# Designing a nanobody against a DUF4864 protein

The target is a bacterial protein containing a DUF4864 domain. The binding site is a mainly helical surface with neighboring loops and the edge of a strand. The binder is a 118-residue nanobody.

Target sequence: MPTSSDSLPAPSPDWSPEDVVRLQVDALGDNDAPHADAGIEAAFRFASPANKRATGPLERFRLLFETEAYGPMLDHDGARYSAVQQTDTQARMGVMLSTESGSVGYVFRLSKQTQAPYQDCWMTDGVRRVPVSSISA

Starting nanobody: EVQLVESGGGLVQPGGSLRLSCAASGYTFSDIIFGWYRQAPGKGREFVAAITYRGSTGYADSVKGRFTISRDNSKNTVYLQMNSLRAEDTAVYYCAAEDASFFGKDYWGQGTQVTVSS

Predicted complex (target, then binder):
């Protein structure tokens, strides 16, 4: 758990890949707490430097959640998770979200960072929408 | 595959306006985000503006209030209206199409030069 003065979670060597995924999904599920788009901000904090270069800055990143692919992640009704599959440096985890229009599936891909300022932190390299049948509980 | 062709660049005086166009073809995804990026000599590529399929927009702070991104779905064309141009807006401007998936492929145009000079 980060010790900054704001309430949003942030990368830490103390978080497992599972923790990183759950923190983001929980934050997106209550997207406007404690402030507008706080969930999206939390997800962006966990985006790896490579992911931030590809999807950032934050104002651009927000637009992903205005699409059919990622919109369902905001204010979802609950999540179920697959077992994490990982090596020492790479991880992926499936997430099935309950939404008003049904279930949707995602795969998070993560890597452990090797350089400052995020040494030894697991961070999100990408999130891909997948068929719900691809997610094993 | 997505193909992007930019036009509308040129030389313009400070305070002037230009409208960039990007003709897009070959896409089959409803979740494509179109964007404009720019790169000045000796600098990295910088986000300028983006627009979703449904018309939601985002802008870099440096261009808010001066630039407007829009699209015309009947012509498969994305526009960047640039007003109140400044010397620091001088750059090569690139149109981009981005798959919403983090594992998707980004597509880039060839770029069009914008020069803001007296």
């Amino acid at each position: 758990m980060p010790t900054s003065s704001d309430s949003l979670p942030a990368p830490s060597p103390d978080w497992s890949p599972e923790d990183v995924v759950r923190l983001q999904v929980d934050a997106l599920g209550d997207n406007d707490a404690p402030h507008a788009d706080a969930g999206i901000e939390a997800a962006f904090r966990f985006a790896s430097p490579a992911n931030k270069r590809a999807t950032g800055p934050l104002e651009r990143f927000r637009l992903l959640f205005e699409t059919e692919a990622y919109g369902p992640m905001l204010d979802h009704d609950g999540a179920r998770y697959s077992a994490v599959q990982q090596t020492d440096t790479q991880a992926r985890m499936g997430v099935m979200l309950s939404t008003e229009s049904g279930s949707v599936g995602y795969v998070f891909r993560l890597s452990k960072q090797t350089q400052a300022p995020y040494q030894d932190c697991w961070m999100t390299d990408g999130v891909r929408r997948v068929p719900v049948s691809s997610i094993s509980a | 595959e997505v193909q992007l062709v930019e036009s509308g660049g040129g030389l313009v005086q400070p305070g002037g306006s230009l409208r960039l166009s990007c003709a897009a073809s070959g896409y089959t995804f409803s979740d494509i985000i179109f964007g404009w990026y720019r790169q000045a000599p000796g600098k990295g590529r910088e986000f300028v503006a983006a627009i979703t399929y449904r018309g939601s927009t985002g802008y870099a702070d440096s261009v808010k209030g001066r630039f407007t991104i829009s699209r015309d779905n009947s012509k498969n064309t994305v526009y960047l209206q640039m007003n109140s141009l400044r010397a620091e807006d001088t750059a090569v401007y690139y149109c981009a199409a981005e798959d919403a998936s983090f594992f998707g492929k980004d597509y880039w145009g060839q770029g069009t030069q914008v020069t803001v000079s007296s």

Numbering runs sequentially along each chain, without an antibody numbering scheme. All structures and changes in binding here are computed, not measured. Each step mutates the baseline, the best design so far, and is compared with it.

## 1. Ile33Asn and Ala100Glu

Ile33Asn with Ala100Glu is evaluated for its effect on binding, and the prediction is strongly unfavorable. In the baseline, CDR1's Ile33 rests against the target's Leu63, Leu64 and Thr67, and CDR3's Ala100 against its Thr67 and Tyr70. The variant has no reliable docked position. Polar groups probably suit this largely hydrophobic patch poorly, though either mutation could be responsible.

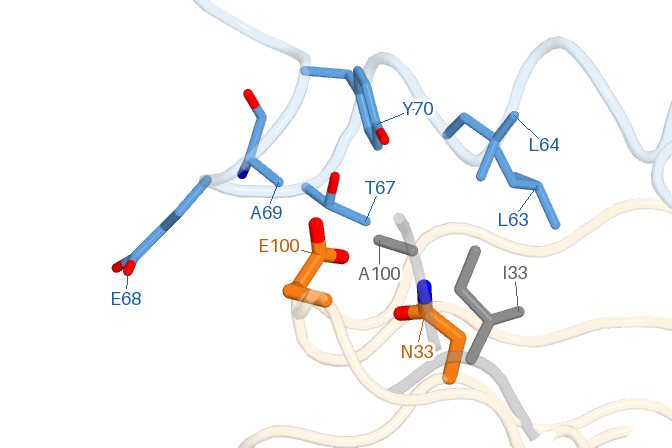
Ile33Asn and Ala100Glu laid onto the baseline pose near target Leu63, Leu64, Thr67 and Tyr70, with old side chains gray, new ones orange and target residues blue. Only one of the repeated predictions is pictured each time, with dashes for its possible hydrogen bonds; the discussion ignores those that don't recur across predictions.

## 2. Ser30Thr and Asp31Asn

With Ser30Thr and Asp31Asn in CDR1, the binder is predicted to underperform the baseline. Position 30 only grazes the target's Glu68 either way. Asp31 lies against the target's Thr67 and Glu68 and hydrogen-bonds to the backbone of Glu68 and Ala69, whereas Asn31 merely brushes them. Losing those bonds may outweigh removing a negative charge beside Glu68.

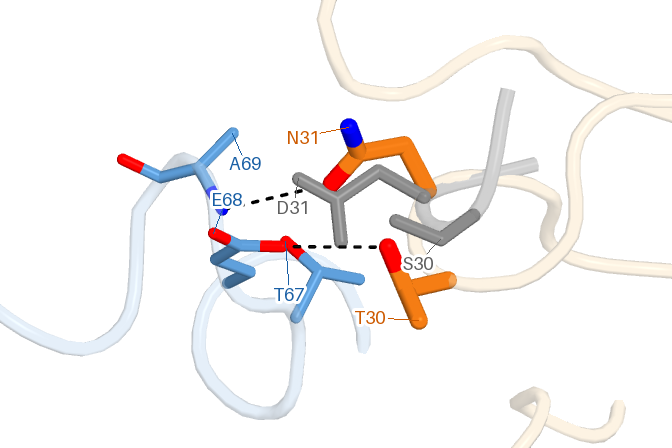
Ser30Thr and Asp31Asn beside target Thr67, Glu68 and Ala69.

## 3. Ser30Arg and Ser56Ala

Ser30Arg with Ser56Ala likely favors complex formation in the model, and the pair enters the baseline. Arg30 makes no persistent contact here, while CDR2's Ala56 sits against the target's Glu66 as serine did. The contacts do not explain the gain, although a positive charge could complement this acidic part of the target.

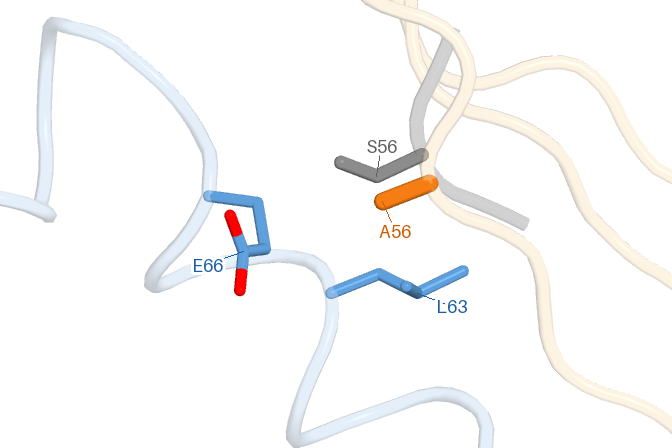
Ser56Ala near target Leu63 and Glu66.

## 4. Asp31Thr and Ala56Ser

For Asp31Thr with Ala56Ser, the computed call is strongly unfavorable. No dependable pose emerges. Serine at 56 was compatible with docking in the starting design, so suspicion falls on Thr31, which lacks the carboxylate that suits the target's Glu68–Ala69 backbone.

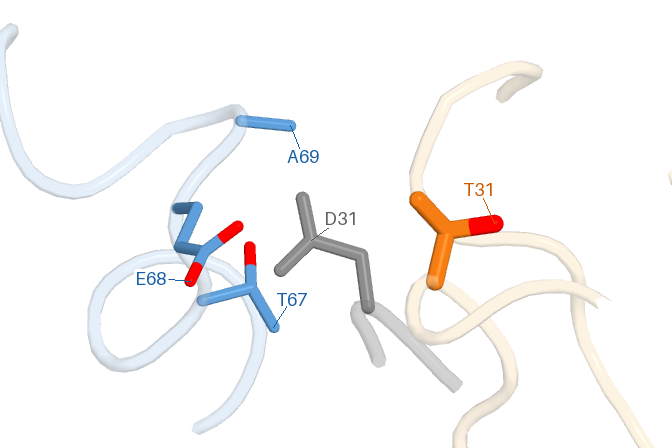
Asp31Thr beside target Thr67, Glu68 and Ala69.

## 5. Asp31Glu

With Asp31Glu in place, predicted binding falls below the baseline. Glu31 stays near the like charge of the target's Glu68 but gives up the backbone hydrogen bonds and close packing. The binder's Ala100 also loses the target's Tyr70. Charge alone is apparently insufficient: one extra methylene seems to misplace the carboxylate.

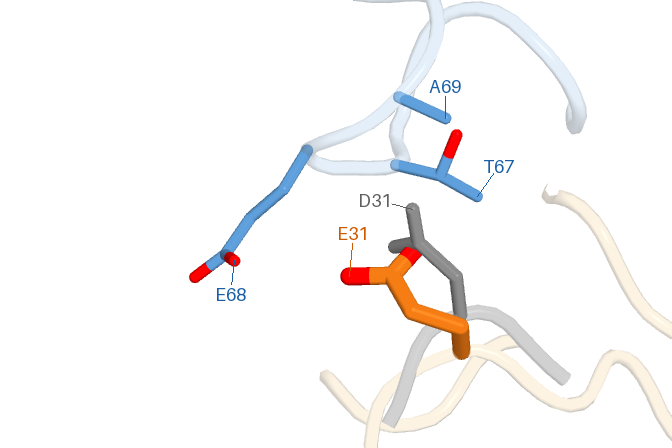
Asp31Glu beside target Thr67, Glu68 and Ala69.

## 6. Ile33Ala and Asp106Met

Ile33Ala with Asp106Met is expected to disfavor complex formation strongly. The model cannot place this variant with confidence. Alanine removes most of the side chain covering the target's Leu63, Leu64 and Thr67, while CDR3's Asp106 had only skimmed its Ala54 and Arg60. Lost packing at 33 is the likelier cause, but is not isolated.

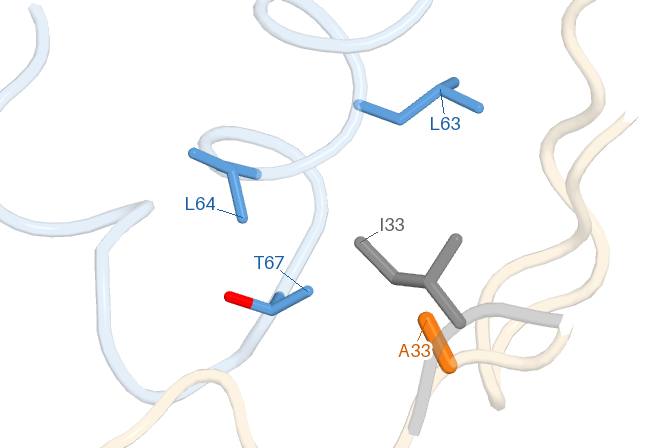
Ile33Ala facing target Leu63, Leu64 and Thr67.

## 7. Asp31Gly and Phe103Ser

The predicted effect of Asp31Gly with Phe103Ser is unfavorable. Gly31 keeps no lasting hold on the target's Thr67–Ala69 loop. In CDR3, Phe103 leaned on the target's Arg128, but Ser103 only brushes Val127 and Arg128. The binder's Phe102 gains contact with target Gly126, which seemingly cannot compensate for the two trimmed side chains.

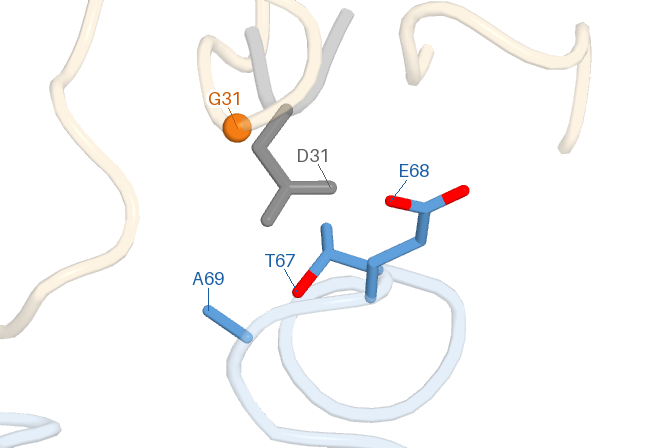
Asp31Gly beside target Thr67, Glu68 and Ala69.

## 8. Ile33Leu

Carrying Ile33Leu, the modelled binder appears to underperform the baseline. Leu33 retains the target's Leu63 but loses Leu64 and Thr67, although the binder's Phe103 picks up target Thr55. The two side chains are isomers, so shape probably matters: isoleucine's branch near the backbone seems to fit this patch better.

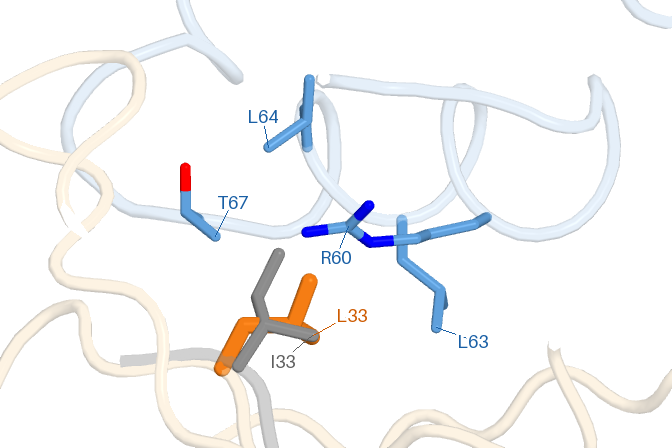
Ile33Leu among target Arg60, Leu63, Leu64 and Thr67.

## 9. Gly58Lys

Gly58Lys likely disfavors complex formation by a wide margin, according to the prediction. CDR2's Gly58 lies just within reach of the target's Glu59 and Leu63, and with lysine no convincing pose is found. Despite the nearby acid, there may be too little room for a long side chain, or the backbone may need glycine's flexibility.

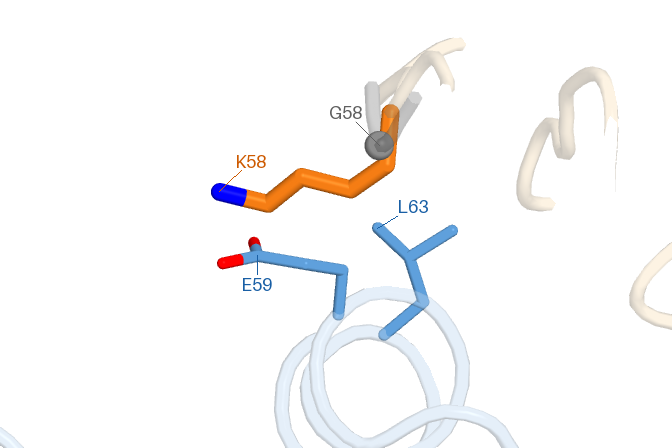
Gly58Lys near target Glu59 and Leu63.

## 10. Thr28Ile and Glu98Met

Thr28Ile with Glu98Met receives a favorable prediction, and both are carried forward. CDR1 position 28 has no steady contact before or after. In CDR3, Glu98 formed a salt bridge with the target's Arg60, whereas Met98 nestles against both Arg60 and Leu64. Extra hydrophobic packing plausibly repays the lost ion pair, though Ile28 may contribute indirectly.

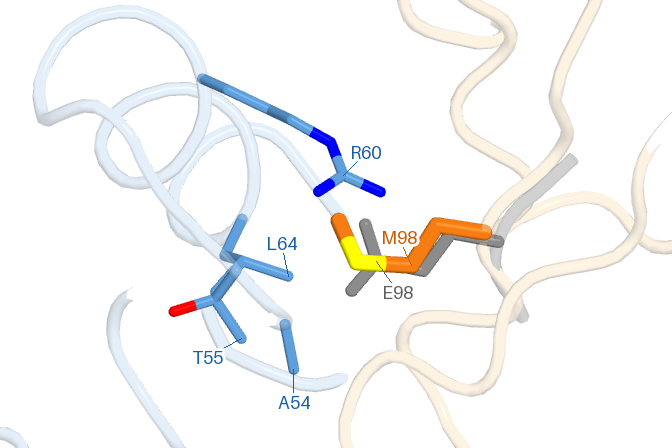
Glu98Met near target Arg60 and Leu64.

## 11. Asp106Glu

With Asp106Glu in place, the binder is predicted to roughly match the baseline, which keeps aspartate. Asp106 now forms a salt bridge with the target's Arg60, and Glu106 does the same. The flexible arginine can presumably meet an acid of either length.

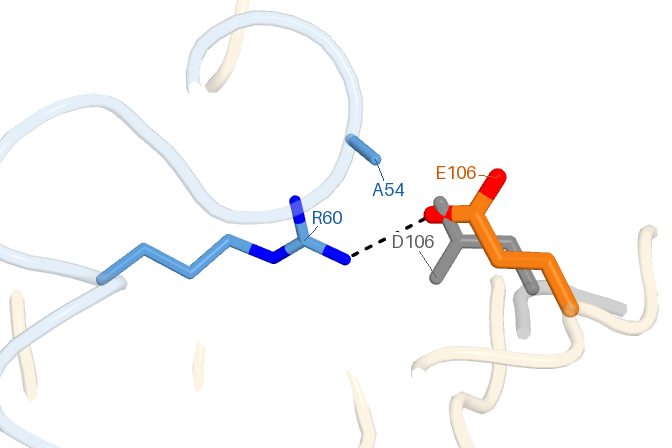
Asp106Glu near target Ala54 and Arg60.

## 12. Phe103Pro

Phe103Pro is computed to favor complex formation and joins the baseline. Phe103 had been lying against the target's Asn51 and Gly126, while Pro103 settles onto Leu64 and Tyr70. The compact ring thus joins the hydrophobic patch used by the binder's Ile33 and Met98, and may also stiffen CDR3.

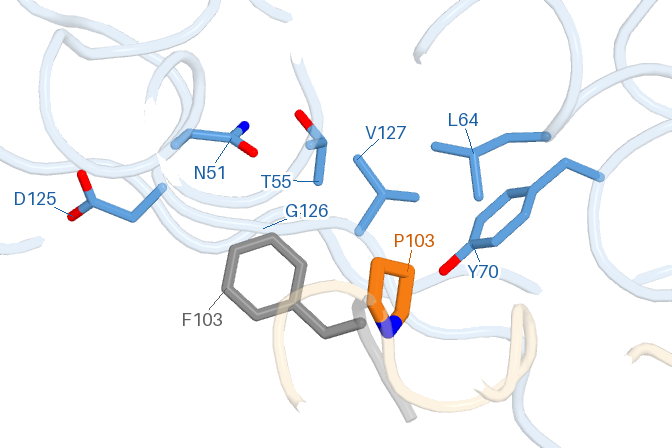
Phe103Pro amid target Asn51, Leu64, Tyr70 and Gly126.

## 13. Ala100Leu and Gly104Asn

For Ala100Leu with Gly104Asn, the predicted call is strongly unfavorable. Leu100 adds the target's Leu64 and Tyr70 to alanine's contact with Thr67, but the binder's Pro103 loses those same two residues. Asn104 drops glycine's light touch on target Ala54 and Thr55. Leucine may displace the proline, or asparagine may reshape the loop.

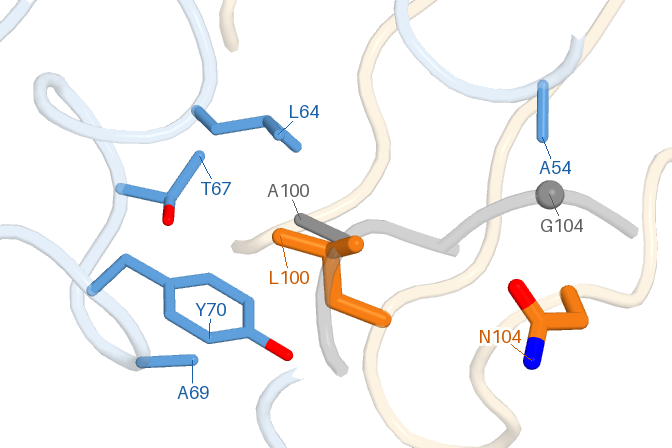
Ala100Leu and Gly104Asn near target Ala54, Leu64, Thr67 and Tyr70.

## 14. Thr52Ile and Pro103His

With Thr52Ile and Pro103His, the binder is expected to fall far short of the baseline. CDR2's Ile52 keeps threonine's contact with the target's Leu63 and adds Glu66. His103 leaves Leu64 and Tyr70, only skimming Asn51 and Asp125–Val127, and the binder's Ile33 loses target Thr67. Looser central packing could explain the decline, with either mutation contributing.

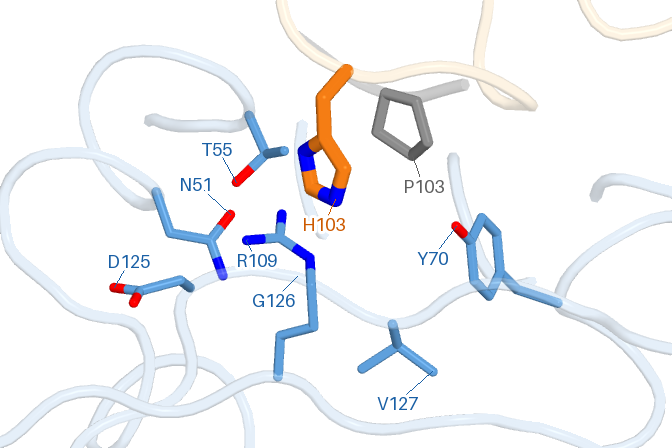
Pro103His near target Asn51, Tyr70 and Asp125–Val127.

## 15. Met98Trp and Phe102Tyr

Met98Trp with Phe102Tyr likely disfavors the modelled complex. Trp98 keeps the target's Arg60 but misses Leu64, and Tyr102 loosens phenylalanine's contact with Arg128. The binder's Tyr37 stops packing against target Arg60, and Pro103 trades Tyr70 for Thr55, while Phe47 gains Glu59. The bulkier side chains seem to nudge the interface into a poorer fit.

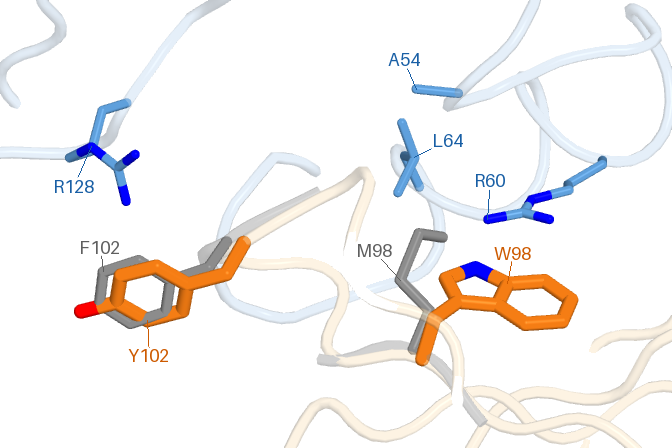
Met98Trp and Phe102Tyr near target Arg60, Leu64 and Arg128.

## 16. Arg54Leu and Pro103Tyr

Arg54Leu with Pro103Tyr is predicted to be unfavorable for binding. CDR2's Arg54 only grazed the target's Glu68, and Leu54 has no stable partner. Tyr103 hydrogen-bonds to target Asn51 and lies against Asn51, Thr55, Tyr70 and Gly126, while the binder's Ala100 gains a backbone hydrogen bond to Tyr70. These additions may be outweighed by losing the Leu64 contact or the positive charge near Glu68.

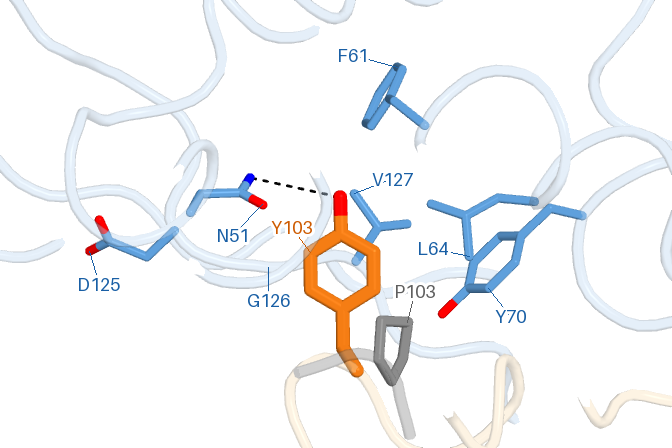
Pro103Tyr near target Asn51, Leu64, Tyr70 and Gly126.

## 17. Tyr59Pro and Ala100Leu

With Tyr59Pro and Ala100Leu in place, the modelled binder appears far weaker than the baseline. CDR2 position 59 stays marginal to the target's Glu59, and Leu100 meets Thr67 as alanine did. However, the binder's Asp31 loses its packing against target Thr67 and Glu68, and Pro103 loses Leu64. Both Leu100 variants disturb Pro103, suggesting crowding, although proline at 59 could also distort the backbone.

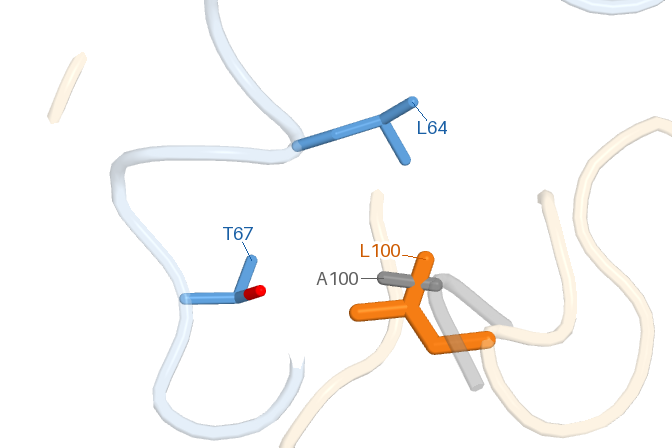
Ala100Leu beside target Leu64 and Thr67.

## The resulting design

The best design comes from step 12 and carries Thr28Ile, Ser30Arg, Ser56Ala, Glu98Met and Phe103Pro. It is predicted to bind far better than the starting nanobody, with a confidently modelled interface. In this model, its Arg30 forms a salt bridge with the target's Glu68.

Final nanobody: EVQLVESGGGLVQPGGSLRLSCAASGYIFRDIIFGWYRQAPGKGREFVAAITYRGATGYADSVKGRFTISRDNSKNTVYLQMNSLRAEDTAVYYCAAMDASFPGKDYWGQGTQVTVSS

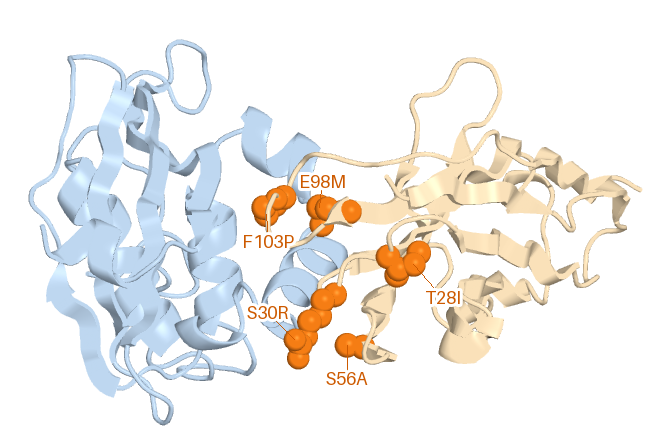
The whole final complex, with the target pale blue, the binder pale orange and side chains that differ from the start as orange spheres.

## What this target wants from a binder

The predictions favor closely fitted nonpolar side chains over the target's Leu63, Leu64, Thr67 and Tyr70. The binder supplies a branched isoleucine at 33, a flexible methionine at 98, a small alanine at 100 and a compact proline at 103. Only Ile33 and Pro103 among these are supported by single mutations.

Around that patch, the models favor aspartate at binder position 31 for the target's Glu68–Ala69 backbone, with Arg30 nearby to complement Glu68. The target's Arg60 is held by framework Tyr37 and Phe47 and by an acid of either length at 106. The binder's Phe102 covers target Arg128.

The predictions argue against replacing Asp31 or Ile33, even conservatively, and against lysine at 58. More tentatively, they discourage larger side chains at 98 and 100, and polar or aromatic ones at 103. Added contacts appear to be a poor trade when they disturb the packing around the target's Leu64.